A nanobody against an acyl carrier protein

Our target is an acyl carrier protein from an unclassified Candidatus Accumulibacter. The site is a largely helical patch, where hydrophobic side chains lie among acidic ones.

Here is the target sequence: MNELFALIAAALKLPPSAIEPGTSMKNTPAWDSLAHMELIIGIEDRYQVILDADEIADMSSVASIITQLAKRGLVDDAA

And here is the starting nanobody: EVQLQESGGGLVQAGGSLRLSCAASGSILTIDFAGWYRQAPGKQREVVAVIDGDGDARYVDSVKGRFTISRDNAKNTVYLQMNSLKPEDTAVYYCNVLATGDSSSYEWGKGTLVTVSS

The predicted pose of the binder on its target:
């Protein structure tokens, strides 16, 4: 989990303390299309997976990223 | 099925220019995001430039003012104009598209090598 938050923070160019489950593209100006695609390739490289377009469409918030990765068994569900 | 073909890479001296092309073939109706990425030897892939469905372009800071991403929807082609090239721009450049239609597709090109000599 700490590695996922660090990965997200690095892609968004934000301090790790700024990353929380409610952090999303909607409420985070730094999470633009550039940061989003950097985050996606970072996830694929870290977890050695190939995401599909439907999963990517549902990765617009930290909470939804956790949910999608938990469905694949790559992280523990935080809830 | 969408297939991507990059072209335009090669060897160029520092200060020079190259124009990369990424031609999409197959059935593609719209592009939601298209981007250029690069991977230098011994480094992780990094995003270089992204253009969205509205034509809004974003760039990593190291290429701002030097690189321009554009697309020609009639040709299903994405371009990267690279000016004022530096040795540190040396990398394999990949294009990627996220397309919608019946179901979304997420496709990567095979890459084109850009070498910038000093």
């Amino acid at each position: 989990m700490n590695e996922l938050f660090a990965l997200i923070a690095a892609a968004l160019k934000l301090p790790p303390s700024a990353i929380e489950p409610g952090t999303s593209m909607k409420n985070t100006p730094a999470w633009d299309s550039l940061a989003h695609m950097e985050l996606i390739i970072g996830i694929e490289d870290r977890y050695q997976v190939i995401l599909d377009a439907d999963e990517i469409a549902d990765m617009s918030s930290v909470a939804s990223i956790i949910t999608q990765l938990a469905k694949r068994g790559l992280v523990d569900d935080a809830a | 099925e969408v297939q991507l073909q990059e072209s335009g890479g090669g060897l160029v001296q520092a200060g020079g220019s190259l124009r990369l092309s990424c031609a999409a073939s197959g059935s593609i109706l719209t592009i939601d995001f298209a981007g250029w990425y690069r991977q230098a030897p011994g480094k992780q892939r990094e995003v270089v430039a992204v253009i969205d469905g509205d034509g809004d372009a974003r760039y990593v800071d190291s290429v701002k003012g030097r690189f321009t991403i554009s697309r020609d929807n009639a040709k299903n082609t994405v371009y990267l104009q690279m000016n004022s090239l530096k040795p540190e721009d040396t990398a394999v450049y990949y294009c990627n598209v996220l397309a919608t239609g019946d179901s979304s597709s997420y496709e990567w090109g095979k890459g084109t090598l850009v070498t910038v000599s000093s």

Both chains are numbered sequentially, without an antibody numbering scheme. On the target, the site runs from D32 to D45 and from L51 to A57. Every structure and outcome here is computed, and none has been tested at the bench. We compare each mutant with the parent, meaning the best design up to that point.

We begin with N96H in the binder's CDR3, where the asparagine just grazes the target's M37. By the model's reckoning, this mutant is a weaker binder than the parent. It has no reliable pose, so we can only suppose that the bulkier ring fits poorly beside the methionine.

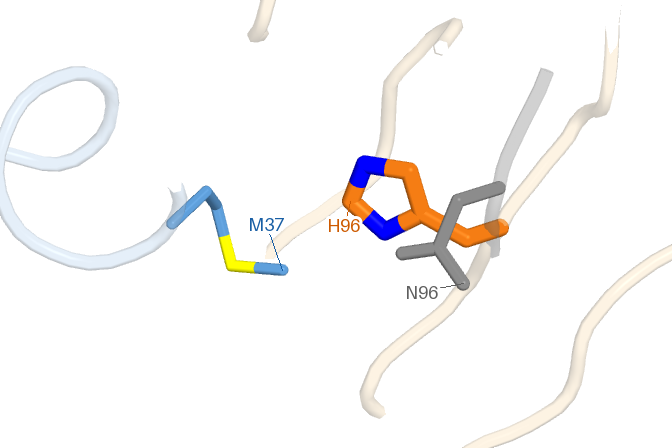
N96H is shown near the target's M37, with the old side chain in gray, the new one in orange and target residues in blue. In every panel, a dashed line is a polar contact in that particular model; the discussion ignores those that don't recur across predictions.

Next is Y106G, also in CDR3. The tyrosine rests against the target's I40, E44, L51, A53 and I56, and hydrogen bonds to E44. For binding, the edit is predicted to be severely detrimental. The model cannot place the mutant with confidence. Glycine has no side chain, so it presumably leaves that mostly hydrophobic surface uncovered.

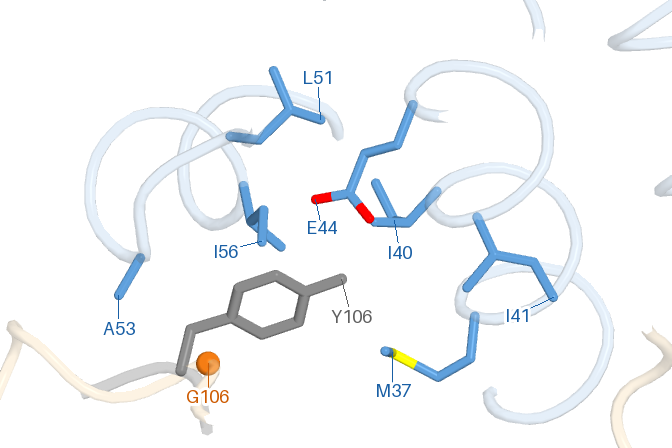
Y106G is laid onto the parent's pose, among target residues including I40, E44, L51 and I56.

Its neighbor S105 only brushes the target's A53. Owing to S105D, the modelled complex weakens. The aspartate still brushes A53, but the binder's Y106 loses both its packing and its hydrogen bond with the target's E44. A negative charge may be unwelcome by this acidic surface, and may shift the loop.

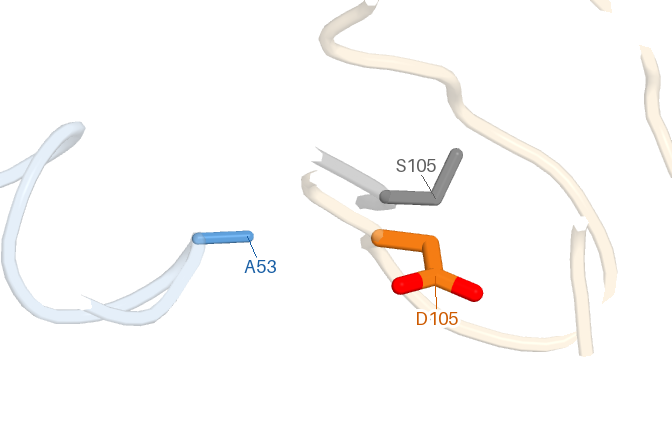
S105D is shown beside the target's A53.

Now take Y106K, which puts a positive charge where the ring meets the target's E44 and the hydrophobic residues around it. With this edit, the complex is expected to form far less readily. No dependable pose emerges. Lysine could in principle pair with E44, but a thin, charged chain is probably a poor cover for the rest of the patch.

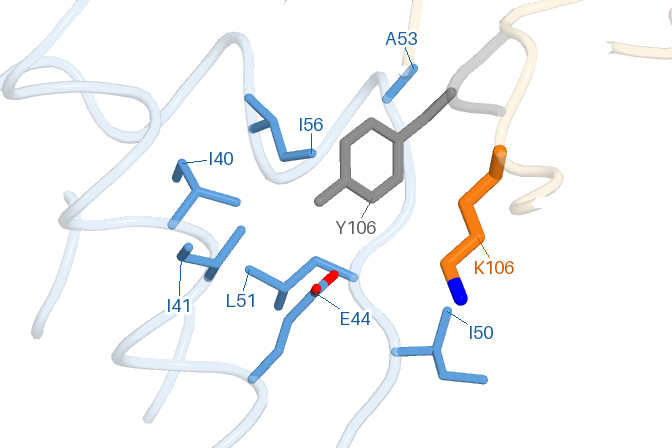
Y106K is laid onto the parent's pose, near the target's I40, E44, L51 and I56.

Y106M offers the same patch a flexible, hydrophobic side chain. In terms of predicted binding, it makes the binder far inferior to the parent. Again the pose is uncertain. Hydrophobicity alone seems insufficient, which suggests that the flat ring, its hydroxyl or both matter here.

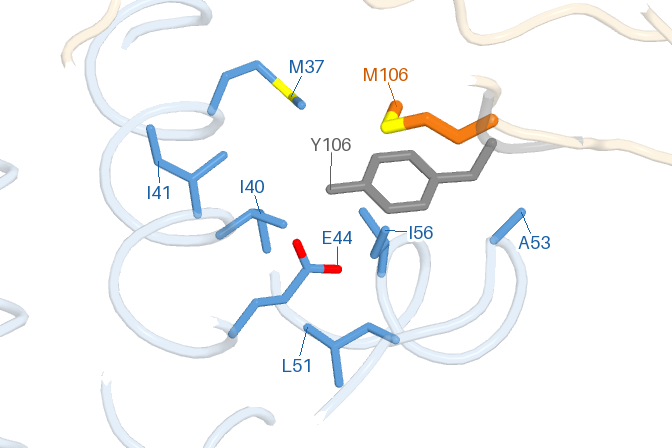
Y106M is laid onto the parent's pose, near the target's I40, E44, L51 and I56.

We move to CDR2, where the binder's D52 has no consistent contact with the target. After D52E, the modelled binder holds on more tightly than the parent does. The glutamate packs against the target's S33 and hydrogen bonds to it, while the binder's V50 lets go of that serine. One extra methylene probably brings the carboxylate within reach. This mutant becomes the parent.

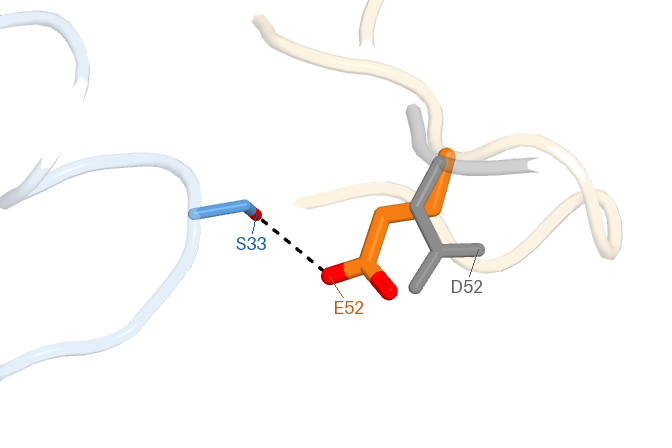
D52E is shown with the target's S33.

Back in CDR3, T100R replaces a threonine that sits against the target's A57. The model makes this mutant a weaker binder than the parent. The arginine finds no lasting partner, despite the target's many acidic residues. Losing the small contact with A57 may be the cost in this setting.

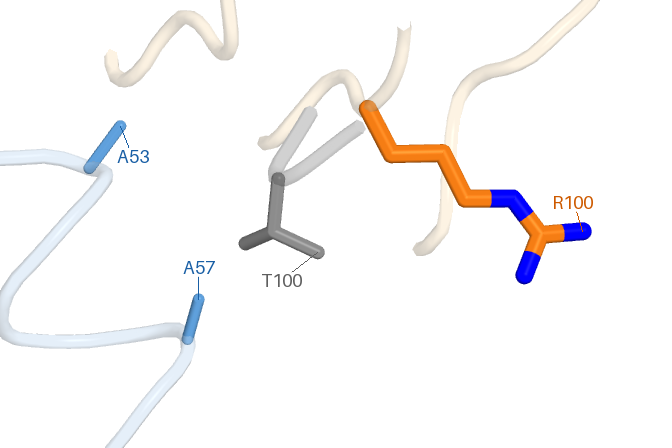
T100R is shown near the target's A53 and A57.

The next mutant combines R58F and Y106Q. In CDR2, R58 forms a salt bridge with the target's D32, while Y106 covers the patch around I40 and E44. For computed binding, the pair is strongly detrimental. The phenylalanine lies against the target's D32 and S33 but cannot form a salt bridge, and the glutamine keeps only I56. The earlier tyrosine replacements make Y106Q a likely culprit, though we cannot separate the two edits.

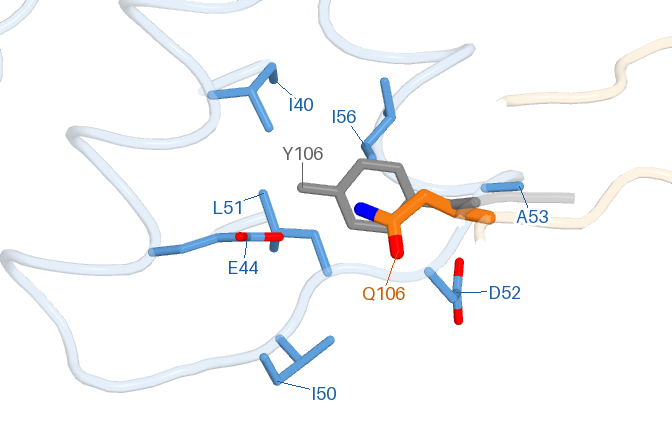
Y106Q is shown among target residues including I40, E44, L51 and I56.

Now consider E52Y with L98I. The binder's E52 hydrogen bonds to the target's S33, and L98 in CDR3 leans on the target's A53 and I56. Owing to these edits, the predicted complex weakens greatly. There is no trustworthy pose to inspect. A bulky ring may be unable to stand in for the glutamate, but the branched isoleucine could also contribute.

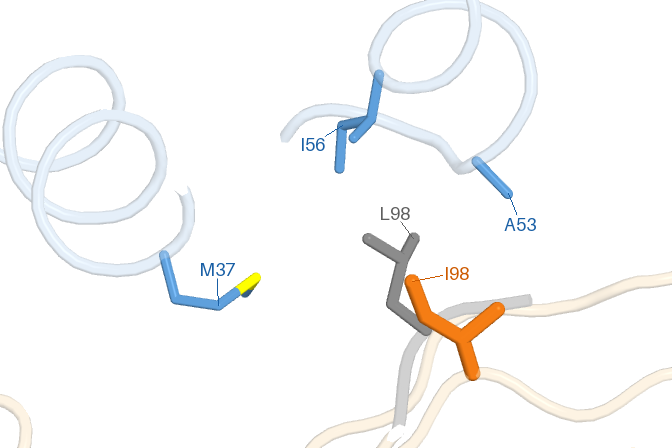
L98I is laid onto the parent's pose, near the target's M37, A53 and I56.

L29F enlarges a CDR1 residue that makes no regular contact with the target. If the binder takes this edit, the complex is expected to form less readily. The phenylalanine also stays clear of the target, and the binder's V50 regains the target's S33. These contacts do not explain the decline.

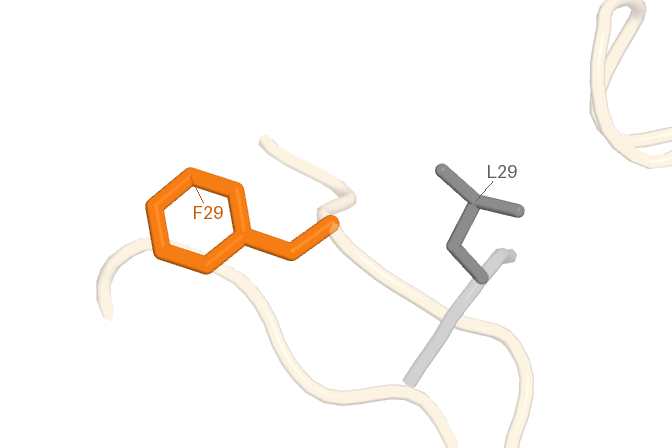
L29F is shown with the old binder laid onto the new pose, and no target residue close enough to draw.

R58S and T100G together shrink the binder residues that meet the target's D32 and A57, respectively. In terms of predicted binding, they leave the binder inferior to the parent. The serine merely skims the target's L34 and the glycine has no stable contact, although the binder's V50 picks up S33. Either the lost salt bridge or the lost packing could be responsible.

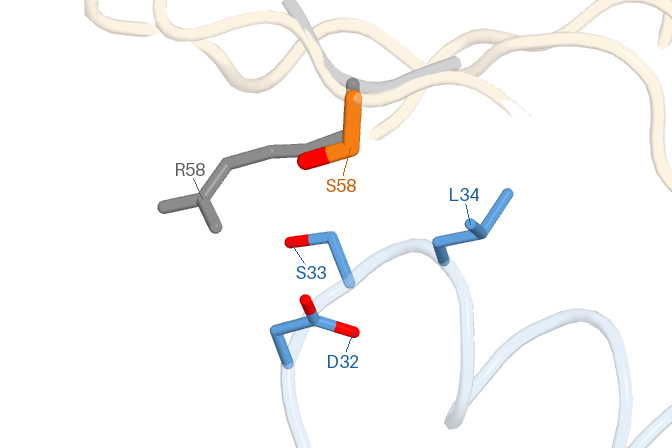
R58S is shown near the target's D32, S33 and L34.

Then we have Y59R with T100A. The CDR2 tyrosine lightly touches the target's L34, and the threonine sits on A57. After these edits, the modelled binder holds on more loosely than the parent does. The arginine touches L34 just as lightly, and the binder's V60 now packs there, but the alanine does not hold A57. That loss is a plausible cause, though Y59R may share the blame.

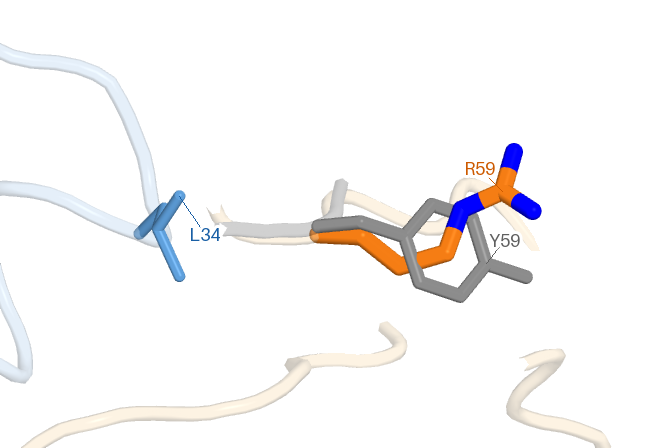
Y59R is shown beside the target's L34.

Here come F33I, L98I, T100R and S104L together. In CDR1, the binder's F33 lies against the target's S33 and M37. In CDR3, L98 meets the target's A53 and I56, T100 meets A57, and S104 grazes A53 and D54. By the model's reckoning, this mutant is a stronger binder than the parent.

Both isoleucines now pack against the target's M37, L104 takes over A53, and R100 again has no steady partner. The binder's V50 also gains the target's S33, and R58 gains L34. The hydrophobic side chains may fit better as a set, but none can be credited individually, and T100R alone was unfavorable. All four edits pass into the new parent.

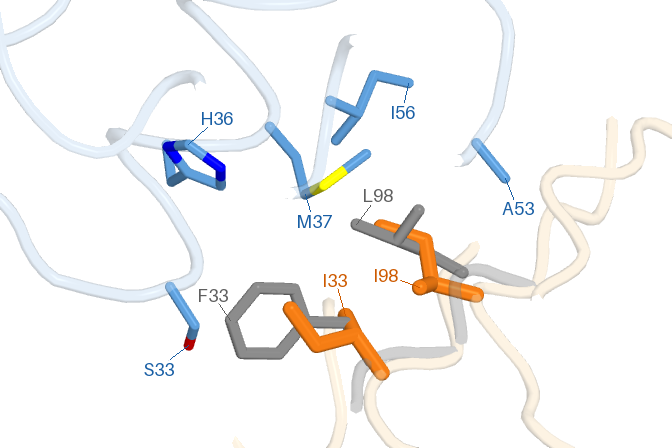
F33I and L98I are shown with the target's S33, H36, M37, A53 and I56.

D56T removes a negative charge from CDR2, at a position with no persistent target contact. For binding, the edit is predicted to be about neutral. The threonine makes no such contact either, so the position probably matters little to the interface. The parent keeps its aspartate.

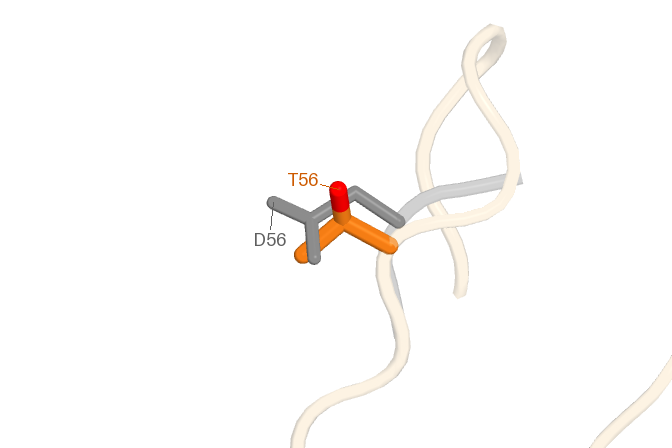
D56T is shown with no target residue close enough to draw.

Next we combine Y59N, N96L, L104F and Y106F. The binder's Y59 and N96 brush the target's L34 and M37, respectively, L104 packs against A53, and Y106 supplies its ring and its hydrogen bond to E44. Owing to these edits, the computed complex weakens sharply. Its pose is unresolved. Phenylalanine at 106 lacks the hydroxyl for that bond, but crowding at 96 or 104 could matter too.

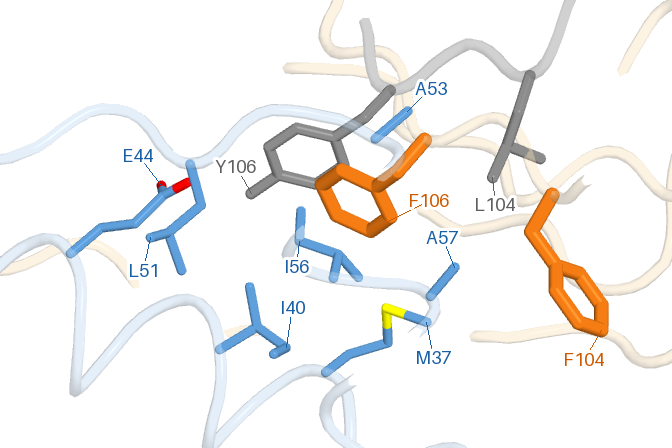
Y106F and L104F are shown near target residues including I40, E44, A53 and I56.

Another combination is E52Q, N96T, S105R and Y106F. The binder's E52 and Y106 hydrogen bond to the target's S33 and E44, while N96 and S105 graze M37 and A53. With these edits, the complex is expected to form far less readily. The model settles on no convincing pose. Like the previous mutant, this one replaces N96 and drops the hydroxyl at 106, which casts suspicion on both changes without isolating either.

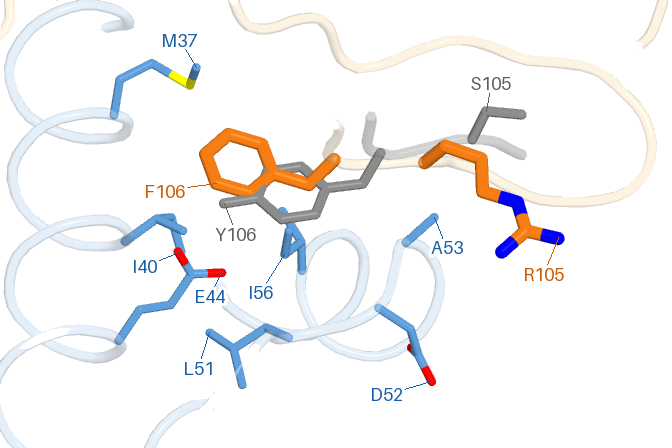
Y106F and S105R are shown near target residues including I40, E44, D52 and A53.

Now L29F returns, alongside G53E in CDR2. Neither original residue is in steady contact with the target. In terms of predicted binding, the pair makes the binder superior to the parent. Neither new residue makes steady contact, and the binder's I33 loses the target's M37, so the contacts offer no explanation. An effect on loop shape is conceivable. L29F alone was unfavorable in an earlier parent, but G53E has no separate test. Both edits are carried forward.

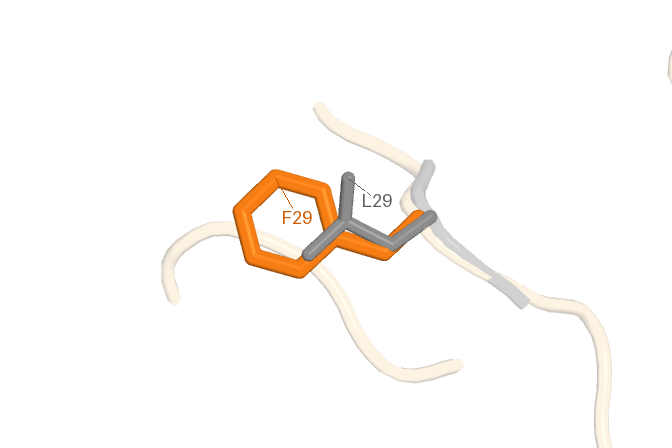
L29F is shown with no target residue close enough to draw.

S105K puts a positive charge in place of the serine that brushes the target's A53. After this edit, the modelled binder holds on about as tightly as the parent does. The lysine also just brushes A53, while the binder's L104 loses its packing there. This position seems to tolerate lysine better than it did aspartate, as might suit an acidic target, but we keep the serine.

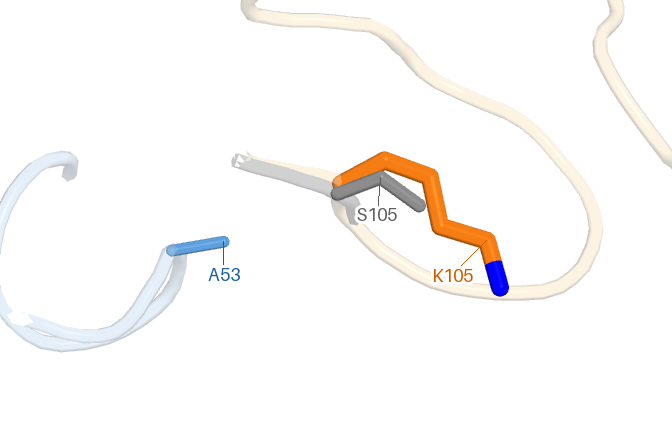
S105K is shown beside the target's A53.

The best design overall therefore carries L29F, F33I, D52E, G53E, L98I, T100R and S104L. It is predicted to bind far better than the starting nanobody, with a confidently modelled interface.

Here is its sequence: EVQLQESGGGLVQAGGSLRLSCAASGSIFTIDIAGWYRQAPGKQREVVAVIEEDGDARYVDSVKGRFTISRDNAKNTVYLQMNSLKPEDTAVYYCNVIARGDSLSYEWGKGTLVTVSS

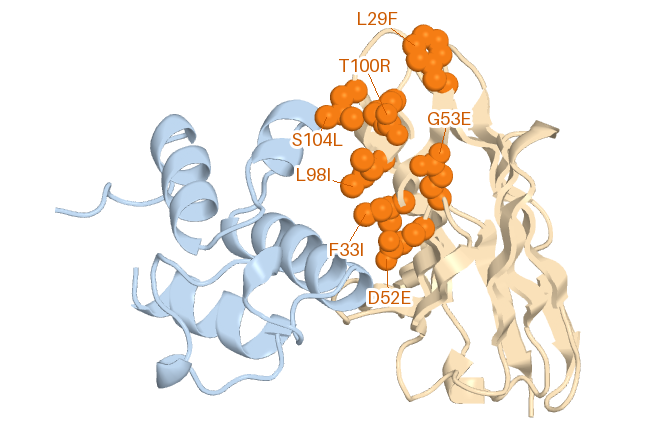
The final complex is shown with the target in pale blue, the binder in pale orange and the side chains that differ from the start as orange spheres.

So what does this target want from a binder? Above all, the predictions favor tyrosine at binder position 106, with its ring on the target's I40, L51, A53 and I56 and its hydroxyl available to E44. They favor glutamate at binder position 52, long enough to hydrogen bond to the target's S33. The best model also has arginines at binder positions 45 and 58, the first pairing with the target's E44 and D45 and the second with D32.

Between those polar contacts, the modelled interface is hydrophobic. The binder's Y37, V47, V50 and W108, none of them varied here, together cover the target's L34, M37 and I41. The binder's I98 and L104 add aliphatic packing on the target's M37 and A53, although their support comes only from a group of edits.

The predictions argue against replacing the binder's Y106, putting histidine at 96 or placing aspartate at 105. Every mutant that gives up N96 or R58 is predicted to bind worse, usually with other edits present, so keeping both is the cautious choice. And the computed results favor keeping L29F and T100R with their accompanying edits, since each is unfavorable when tried alone.